# Tuning an antibody Fv against D-alanine–poly(phosphoribitol) ligase subunit 2

The starting design is an antibody Fv lying across a helix and a neighbouring stretch of D-alanine–poly(phosphoribitol) ligase subunit 2 from Cyanophyceae. All structures and binding changes here are computed, with nothing measured at the bench.

Target: MTAEEIKPKIYSVVLSILPNTTEDQIADDSDIFALGLDSVNAMNLIFQLQDEFGVQFDMGEINLDNFRTVANIEELLKSKQSA

Starting design: VH: EVQLQESGPSLVKPSQTLSLTCSVTGDSSGILYLSWIRKFPGNKLEYMGYIYYSGSTGYHPSLKSRISITRDTSKNQYYLQLNSVTTEDTATYYCASSELDVWGAGTTVTVSS VL: DIVLTQSPATLSVTPGDSVSLSCRASQSVDKLLHWYQQKSHESPRLLIKYADQLASGIPSRFSGSGSGTDFTLSINSVETEDFGMYFCQQDKNNLETFGGGTKLEIK

Backbone model:
Amino acid sequence: MTAEEIKPKIYSVVLSILPNTTEDQIADDSDIFALGLDSVNAMNLIFQLQDEFGVQFDMGEINLDNFRTVANIEELLKSKQSA
Amino acid sequence: EVQLQESGPSLVKPSQTLSLTCSVTGDSSGILYLSWIRKFPGNKLEYMGYIYYSGSTGYHPSLKSRISITRDTSKNQYYLQLNSVTTEDTATYYCASSELDVWGAGTTVTVSS
Amino acid sequence: DIVLTQSPATLSVTPGDSVSLSCRASQSVDKLLHWYQQKSHESPRLLIKYADQLASGIPSRFSGSGSGTDFTLSINSVETEDFGMYFCQQDKNNLETFGGGTKLEIK
């Protein structure tokens, strides 16, 4: 999957999870937790990313920093594809 | 900031069930999962298992037949149950937040007749 | 299971010495290897995360290196508060494990 394919899919998943957030309210560096992501929906986001991208995150990768922004999620997913 | 505190009995008899509680206070909004860890006499650490905030669990294979980790979201508490204990379960038990960066103070449990 | 083997089991040093502690994994854990300090009567404290990242509030005399199967914790100029137990821990896959520990003690 190319970098051009990764980011739109990330935005699709994040927007499906966030309450009351529209496309124009979120950018690559927006703090997703500040936009209303709670712990339940954070785990739902992580699981949906695994399904959407066909990856399994290691326990050590499941942390707030890796999923705080679209840019963070993109970097993590790129690292999983090169493994 | 978040604080964790373990509670439960300090003495349990062999063959009984050990039940411990981890109480979470402060800002728990960043907790993705809660882990239970124990330290044996002789300073050996064992990761026992975890519970995701969603309720899904994972357990150390050697404990899988005897361990249960649960939670009560209304009380912000997490529970460890270990069945059929033996003297080899004597340890200090800790709960720890995601990434194991915040630990409770630990509670020492002795299994003895 | 991924087995972590720490060596030496005990390291006796004089304050001011620089030391290195070893952790070897039975299979690759990439950089998912973390170091903890535990002093008597205290809970473990995270020192190094992801092999080489200094945890918040940890003095810069601590450093970590390695990737894959071989990892090192270094303490440059050991201070008296540094004596205690040191553990490595991995969180590759769904089963976290700890090494057996290295005791750092005064010579």

H: and L: mark the binder's heavy and light chains, and unprefixed residues belong to the target. Numbering is sequential along each chain.

H:Y52 and H:Y53 cover the helix face carrying S39, V40, M43 and F47, while H:L32 spans from M43 to I62, N63 and L64. H:Y33, H:Y50 and H:Y52 surround M59. The light chain's third loop hydrogen-bonds through its backbone to D58, M59 and G60. Nearby, L:K92 forms a salt bridge with D58, and L:Y50 hydrogen-bonds to G60 and N63.

## Candidate 1

H:S54T + L:N94H ranks about level with the start, which remains the working design. Threonine's extra methyl firms up a glancing contact with M43 and F47, while histidine, like asparagine, only grazes M59. L:N93 loses its backbone hydrogen bonds to D58 and M59, so gains and losses may cancel.

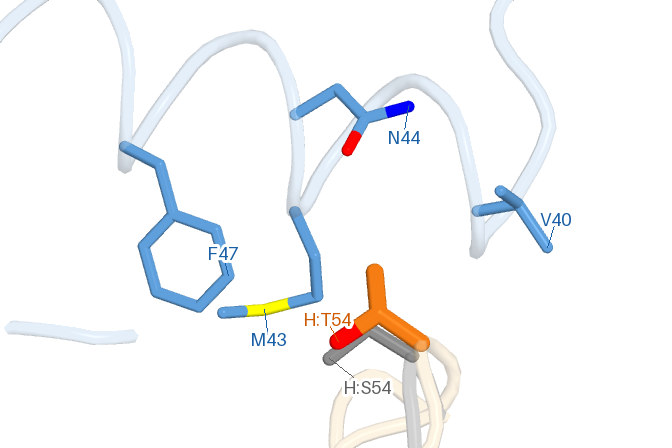
H:S54T beside V40, M43, N44 and F47, with the old side chain gray, the new one orange and target residues blue. In every panel, a dashed line is a polar contact in that particular model; the text follows the consensus of the predictions, so the two can differ.

## Candidate 2

With L:L32Y + L:Y50F, predicted binding is far weaker. The leucine normally rests against D58 and G60, and phenylalanine lacks the hydroxyl that lets L:Y50 bond to G60 and N63. The candidate cannot be placed reliably on the target, so crowding and lost hydrogen bonds are only plausible explanations.

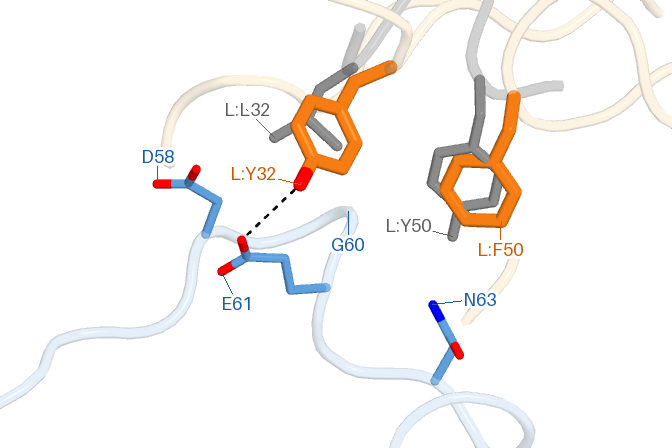
L:L32Y + L:Y50F with D58, G60, E61 and N63.

## Candidate 3

H:I31T + L:D91G underperforms in silico. Both positions keep their backbone hydrogen bonds, H:T31 to S39 and L:G91 to M59 and G60, although the aspartate's packing there disappears. Glycine might loosen the loop, but its effect cannot be separated from the threonine's.

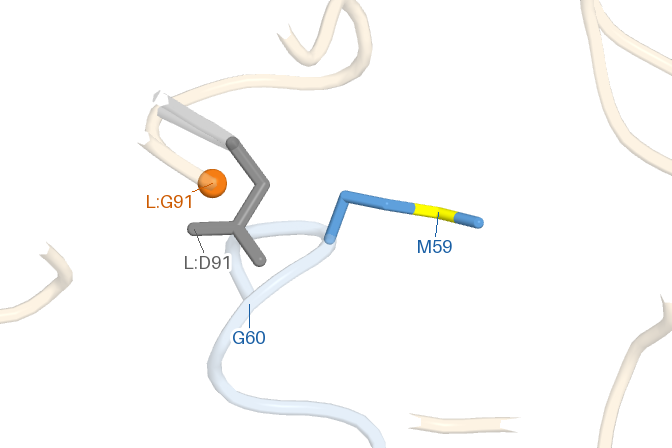
L:D91G next to M59 and G60.

## Candidate 4

For H:G30P + H:Y33M + L:D91N, predicted affinity falls. Proline gains contact with F33 and S39, but methionine loses the tyrosine's contact with I62, and asparagine retains the backbone bond to G60 without the one to M59. H:S29 and L:N93 also lose their backbone bonds, suggesting that both loops are disturbed.

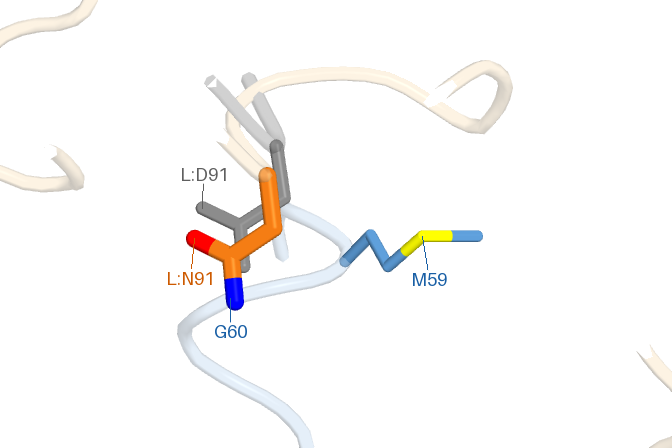
L:D91N alongside M59 and G60.

## Candidate 5

H:E99Q + L:N93G ranks better and becomes the working design. Glutamine still lies against N63 and adds a hydrogen bond to the I62 backbone, which its amide can donate and a charged glutamate cannot. Glycine preserves the asparagine's backbone bonds to D58 and M59. The new bond is a likely contributor, though neither edit is tested alone.

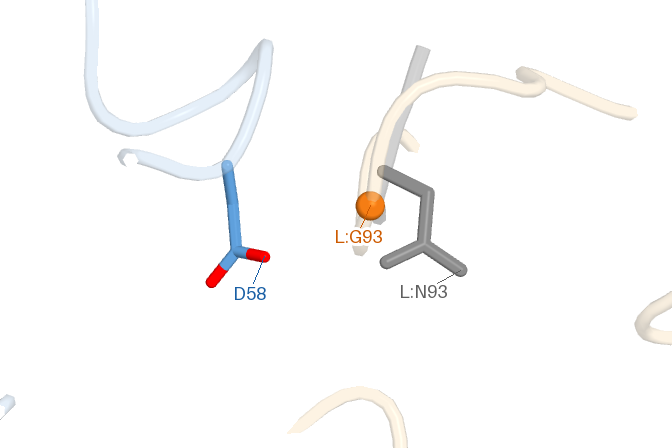
L:N93G beside D58.

## Candidate 6

L:L32Y + L:G93M ranks far below the working design. Tyrosine trades the leucine's contact with D58 for packing and a hydrogen bond at E61. Methionine only brushes M59, and the glycine's backbone bonds are gone. Added bulk at either site may spoil the light chain's fit around D58.

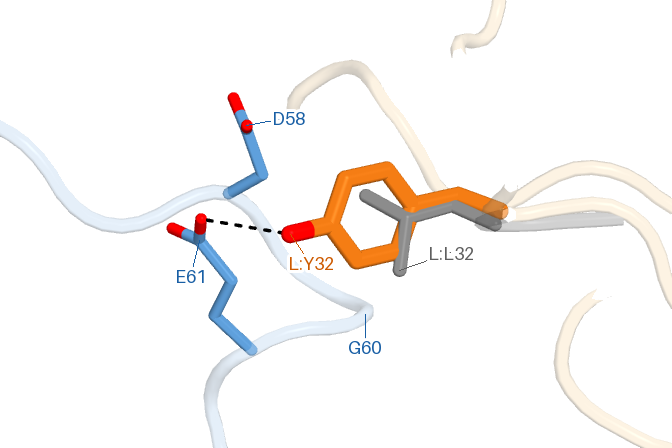
L:L32Y among D58, G60 and E61.

## Candidate 7

H:Y33I + H:S54M weakens predicted binding. Isoleucine still touches M59 and I62, but it cannot supply the hydrogen bond that H:Y33 makes to the M59 backbone in the working design. Methionine reaches V40 and M43 instead of the serine's partner, F47. Either change could account for the drop.

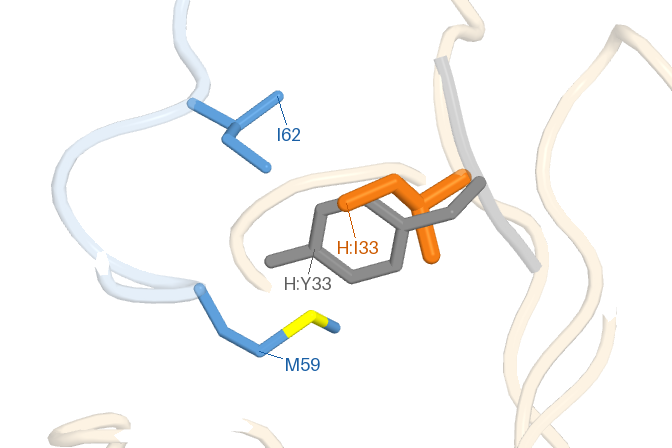
H:Y33I with M59 and I62.

## Candidate 8

H:Y52F + H:S54T + L:E96M leaves predicted affinity essentially unchanged and is not kept. Phenylalanine holds the tyrosine's contacts with M43, F47 and I62 and adds M59, suggesting that the ring matters more than the hydroxyl. Threonine picks up M43 and methionine settles against M59, but the extra packing brings no net benefit.

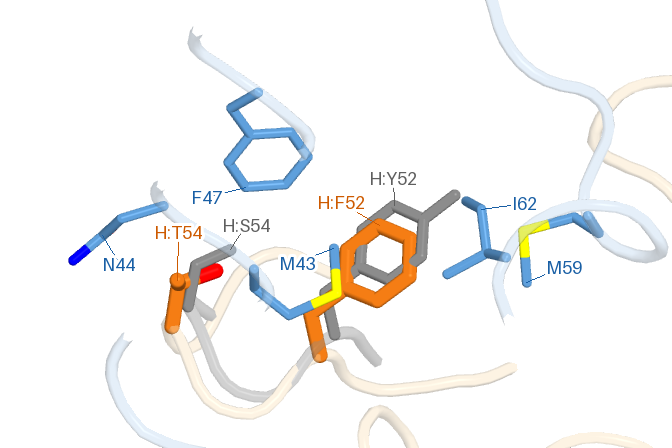
H:Y52F + H:S54T beside M43, N44, F47, M59 and I62.

## Candidate 9

With H:Y33F + H:Q99A + L:K92M, predicted affinity falls steeply. Phenylalanine loses the M59 hydrogen bond and the I62 contact, and alanine gives up the glutamine's hold on I62 and N63. Methionine still meets D58 but has no charge for a salt bridge. Stripping these polar interactions together probably explains the fall, though each one's share is unknown.

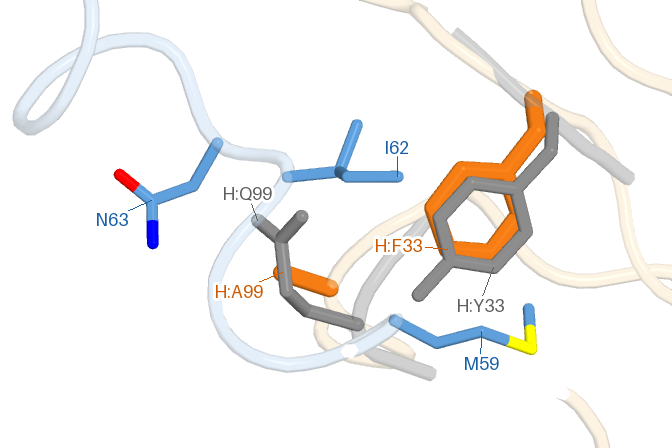
H:Y33F + H:Q99A near M59, I62 and N63.

## Candidate 10

H:I31E + H:Y53A outperforms the working design in silico and is carried forward. Glutamate skims S39 just as isoleucine does, and alanine keeps the tyrosine's contacts with S39 and V40, so a large ring appears unnecessary there. H:L32 gains contact with S39, but these small shifts do not clearly explain the improvement.

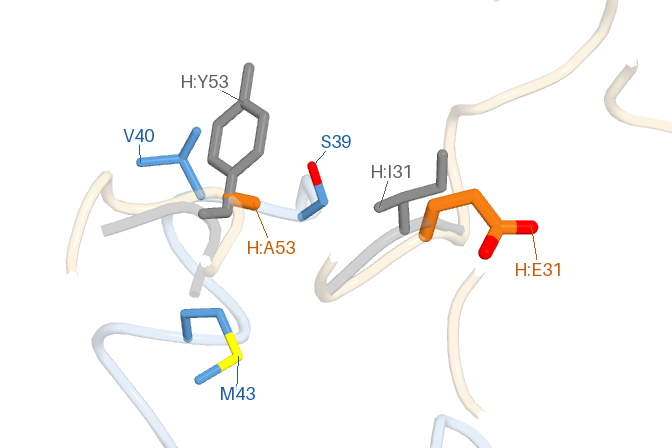
H:I31E + H:Y53A with S39, V40 and M43.

## Candidate 11

H:L34W + H:D101E + L:D91S strengthens predicted binding, and all three edits join the working design. Neither heavy-chain position contacts the target consistently, before or after. Serine sheds the aspartate's packing but keeps its backbone bonds to M59 and G60.

Nearby, H:Q99 leaves N63 and gains a hydrogen bond to the M59 backbone, and both it and L:Y50 close against G60. A smaller, uncharged residue may let this acidic stretch settle in, although the heavy-chain edits could also reposition the loops indirectly.

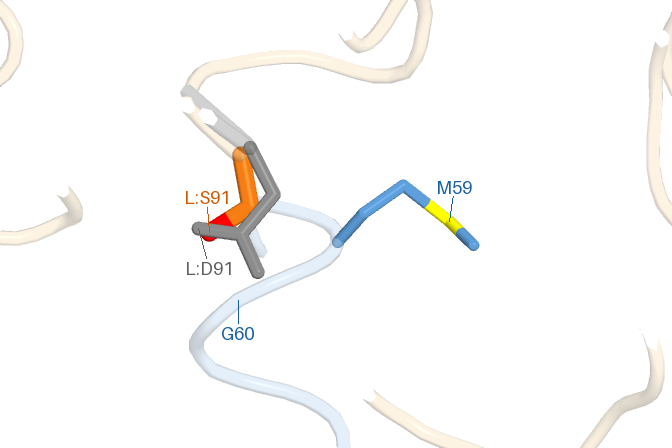
L:D91S beside M59 and G60.

## Candidate 12

H:L32D + L:Y50H + L:G93N ranks far worse. No dependable pose emerges, so only the old contacts offer clues. Aspartate would put a charge where leucine meets the nonpolar M43, I62 and L64, and histidine may be too short to reproduce the tyrosine's bonds to G60 and N63. L:N93 simply restores the starting residue.

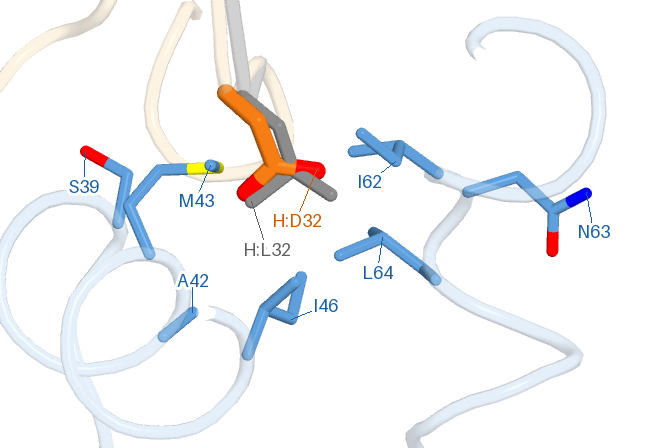
H:L32D, overlaid on the working design's pose, with S39, A42, M43, I46, I62, N63 and L64.

## Candidate 13

For H:L32W + H:Y52F + H:S54T, predicted binding is weaker. Tryptophan extends to F33, A42 and I46 but leaves S39, and H:Y33 loses I62. Phenylalanine keeps the tyrosine's contacts, and threonine sits more snugly on the helix. Since those two edits also appear in the neutral candidate 8, suspicion falls on an oversized tryptophan.

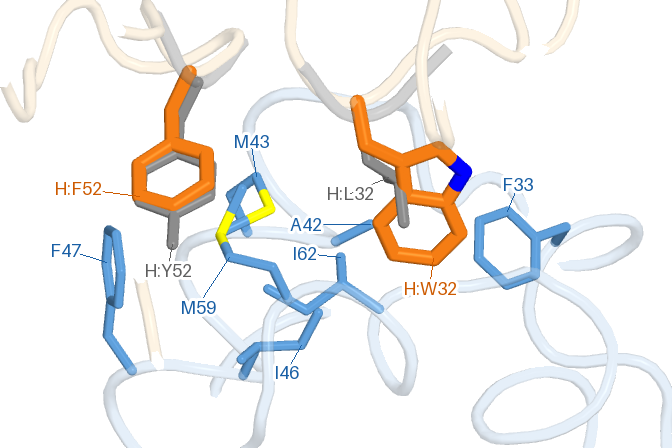
H:L32W + H:Y52F amid F33, A42, M43, I46, F47, M59 and I62.

## Candidate 14

H:Y52L + H:A53L underperforms the working design in silico. H:L52 retains M43 and F47 but no longer reaches M59 or I62, while H:L53 adds V40 to the alanine's contact with S39. The extra helix contact apparently cannot replace a ring that bridges both parts of the site.

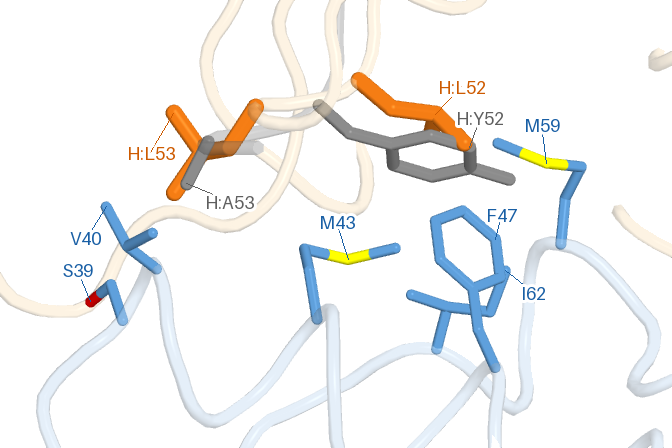
H:Y52L + H:A53L with S39, V40, M43, F47, M59 and I62.

## Candidate 15

H:Y52N + L:Y50R lowers predicted affinity. The small, polar asparagine keeps only M43, losing F47, M59 and I62. Arginine hardly reaches G60 and makes neither of the tyrosine's hydrogen bonds. Both losses plausibly contribute.

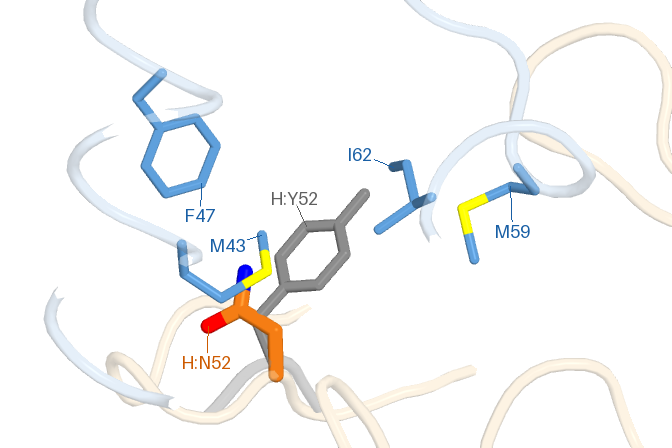
H:Y52N near M43, F47, M59 and I62.

## Candidate 16

With H:G30A + L:L32V, predicted binding is much weaker. Alanine, like glycine, only grazes L64, whereas the shorter valine loses D58 and scarcely meets G60. L:S91 also loses its backbone bond to M59, and H:L32 comes off M43. These modest edits seem to shift the seating of both chains.

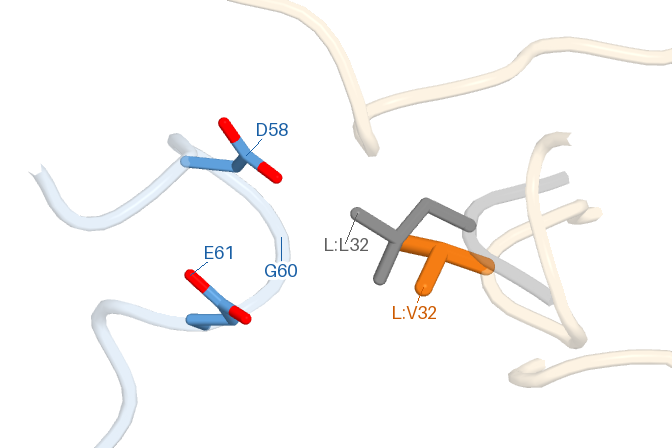
L:L32V beside D58, G60 and E61.

## The resulting design

Candidate 11 is the best overall, ranking far above the start with a confidently predicted interface. It carries H:I31E + H:L34W + H:Y53A + H:E99Q + H:D101E + L:D91S + L:N93G.

Final design: VH: EVQLQESGPSLVKPSQTLSLTCSVTGDSSGELYWSWIRKFPGNKLEYMGYIYASGSTGYHPSLKSRISITRDTSKNQYYLQLNSVTTEDTATYYCASSQLEVWGAGTTVTVSS VL: DIVLTQSPATLSVTPGDSVSLSCRASQSVDKLLHWYQQKSHESPRLLIKYADQLASGIPSRFSGSGSGTDFTLSINSVETEDFGMYFCQQSKGNLETFGGGTKLEIK

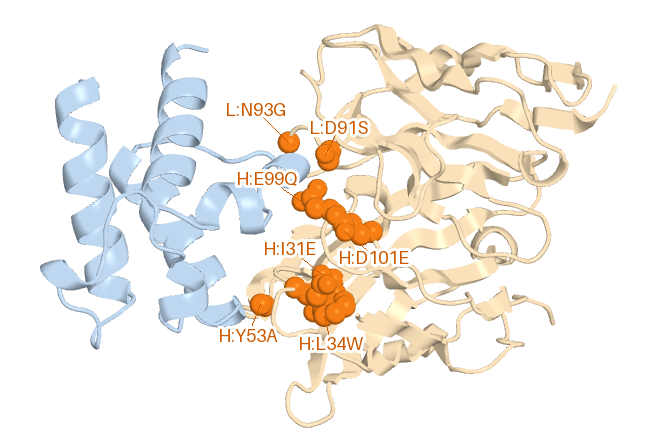
The final complex, with the target pale blue, the binder pale orange and side chains that differ from the start as orange spheres.

## What this target wants

Because every candidate combines edits, preferences at single positions are inferences. Over the nonpolar surface of M43, F47, M59, I62 and L64, the predictions favor a medium-sized hydrophobic residue at H:32, an aromatic ring at H:52 and tyrosine at H:33. The unedited H:Y50 also covers M59, and alanine suffices at H:53.

From D58 to N63, they favor hydrogen-bond partners for the exposed backbone: glutamine at H:99, tyrosine at L:50 and the main chain of the small L:S91 and L:G93. Leucine at L:32 and a positive charge at L:92 complete the fit around D58.

The predictions argue against resizing L:L32, putting charge or bulk at H:32, removing the ring at H:52 and stripping the polar groups that meet this stretch. Extra packing alone does not reliably raise predicted affinity, so the safer edits preserve both the nonpolar cover and the hydrogen bonds beside it.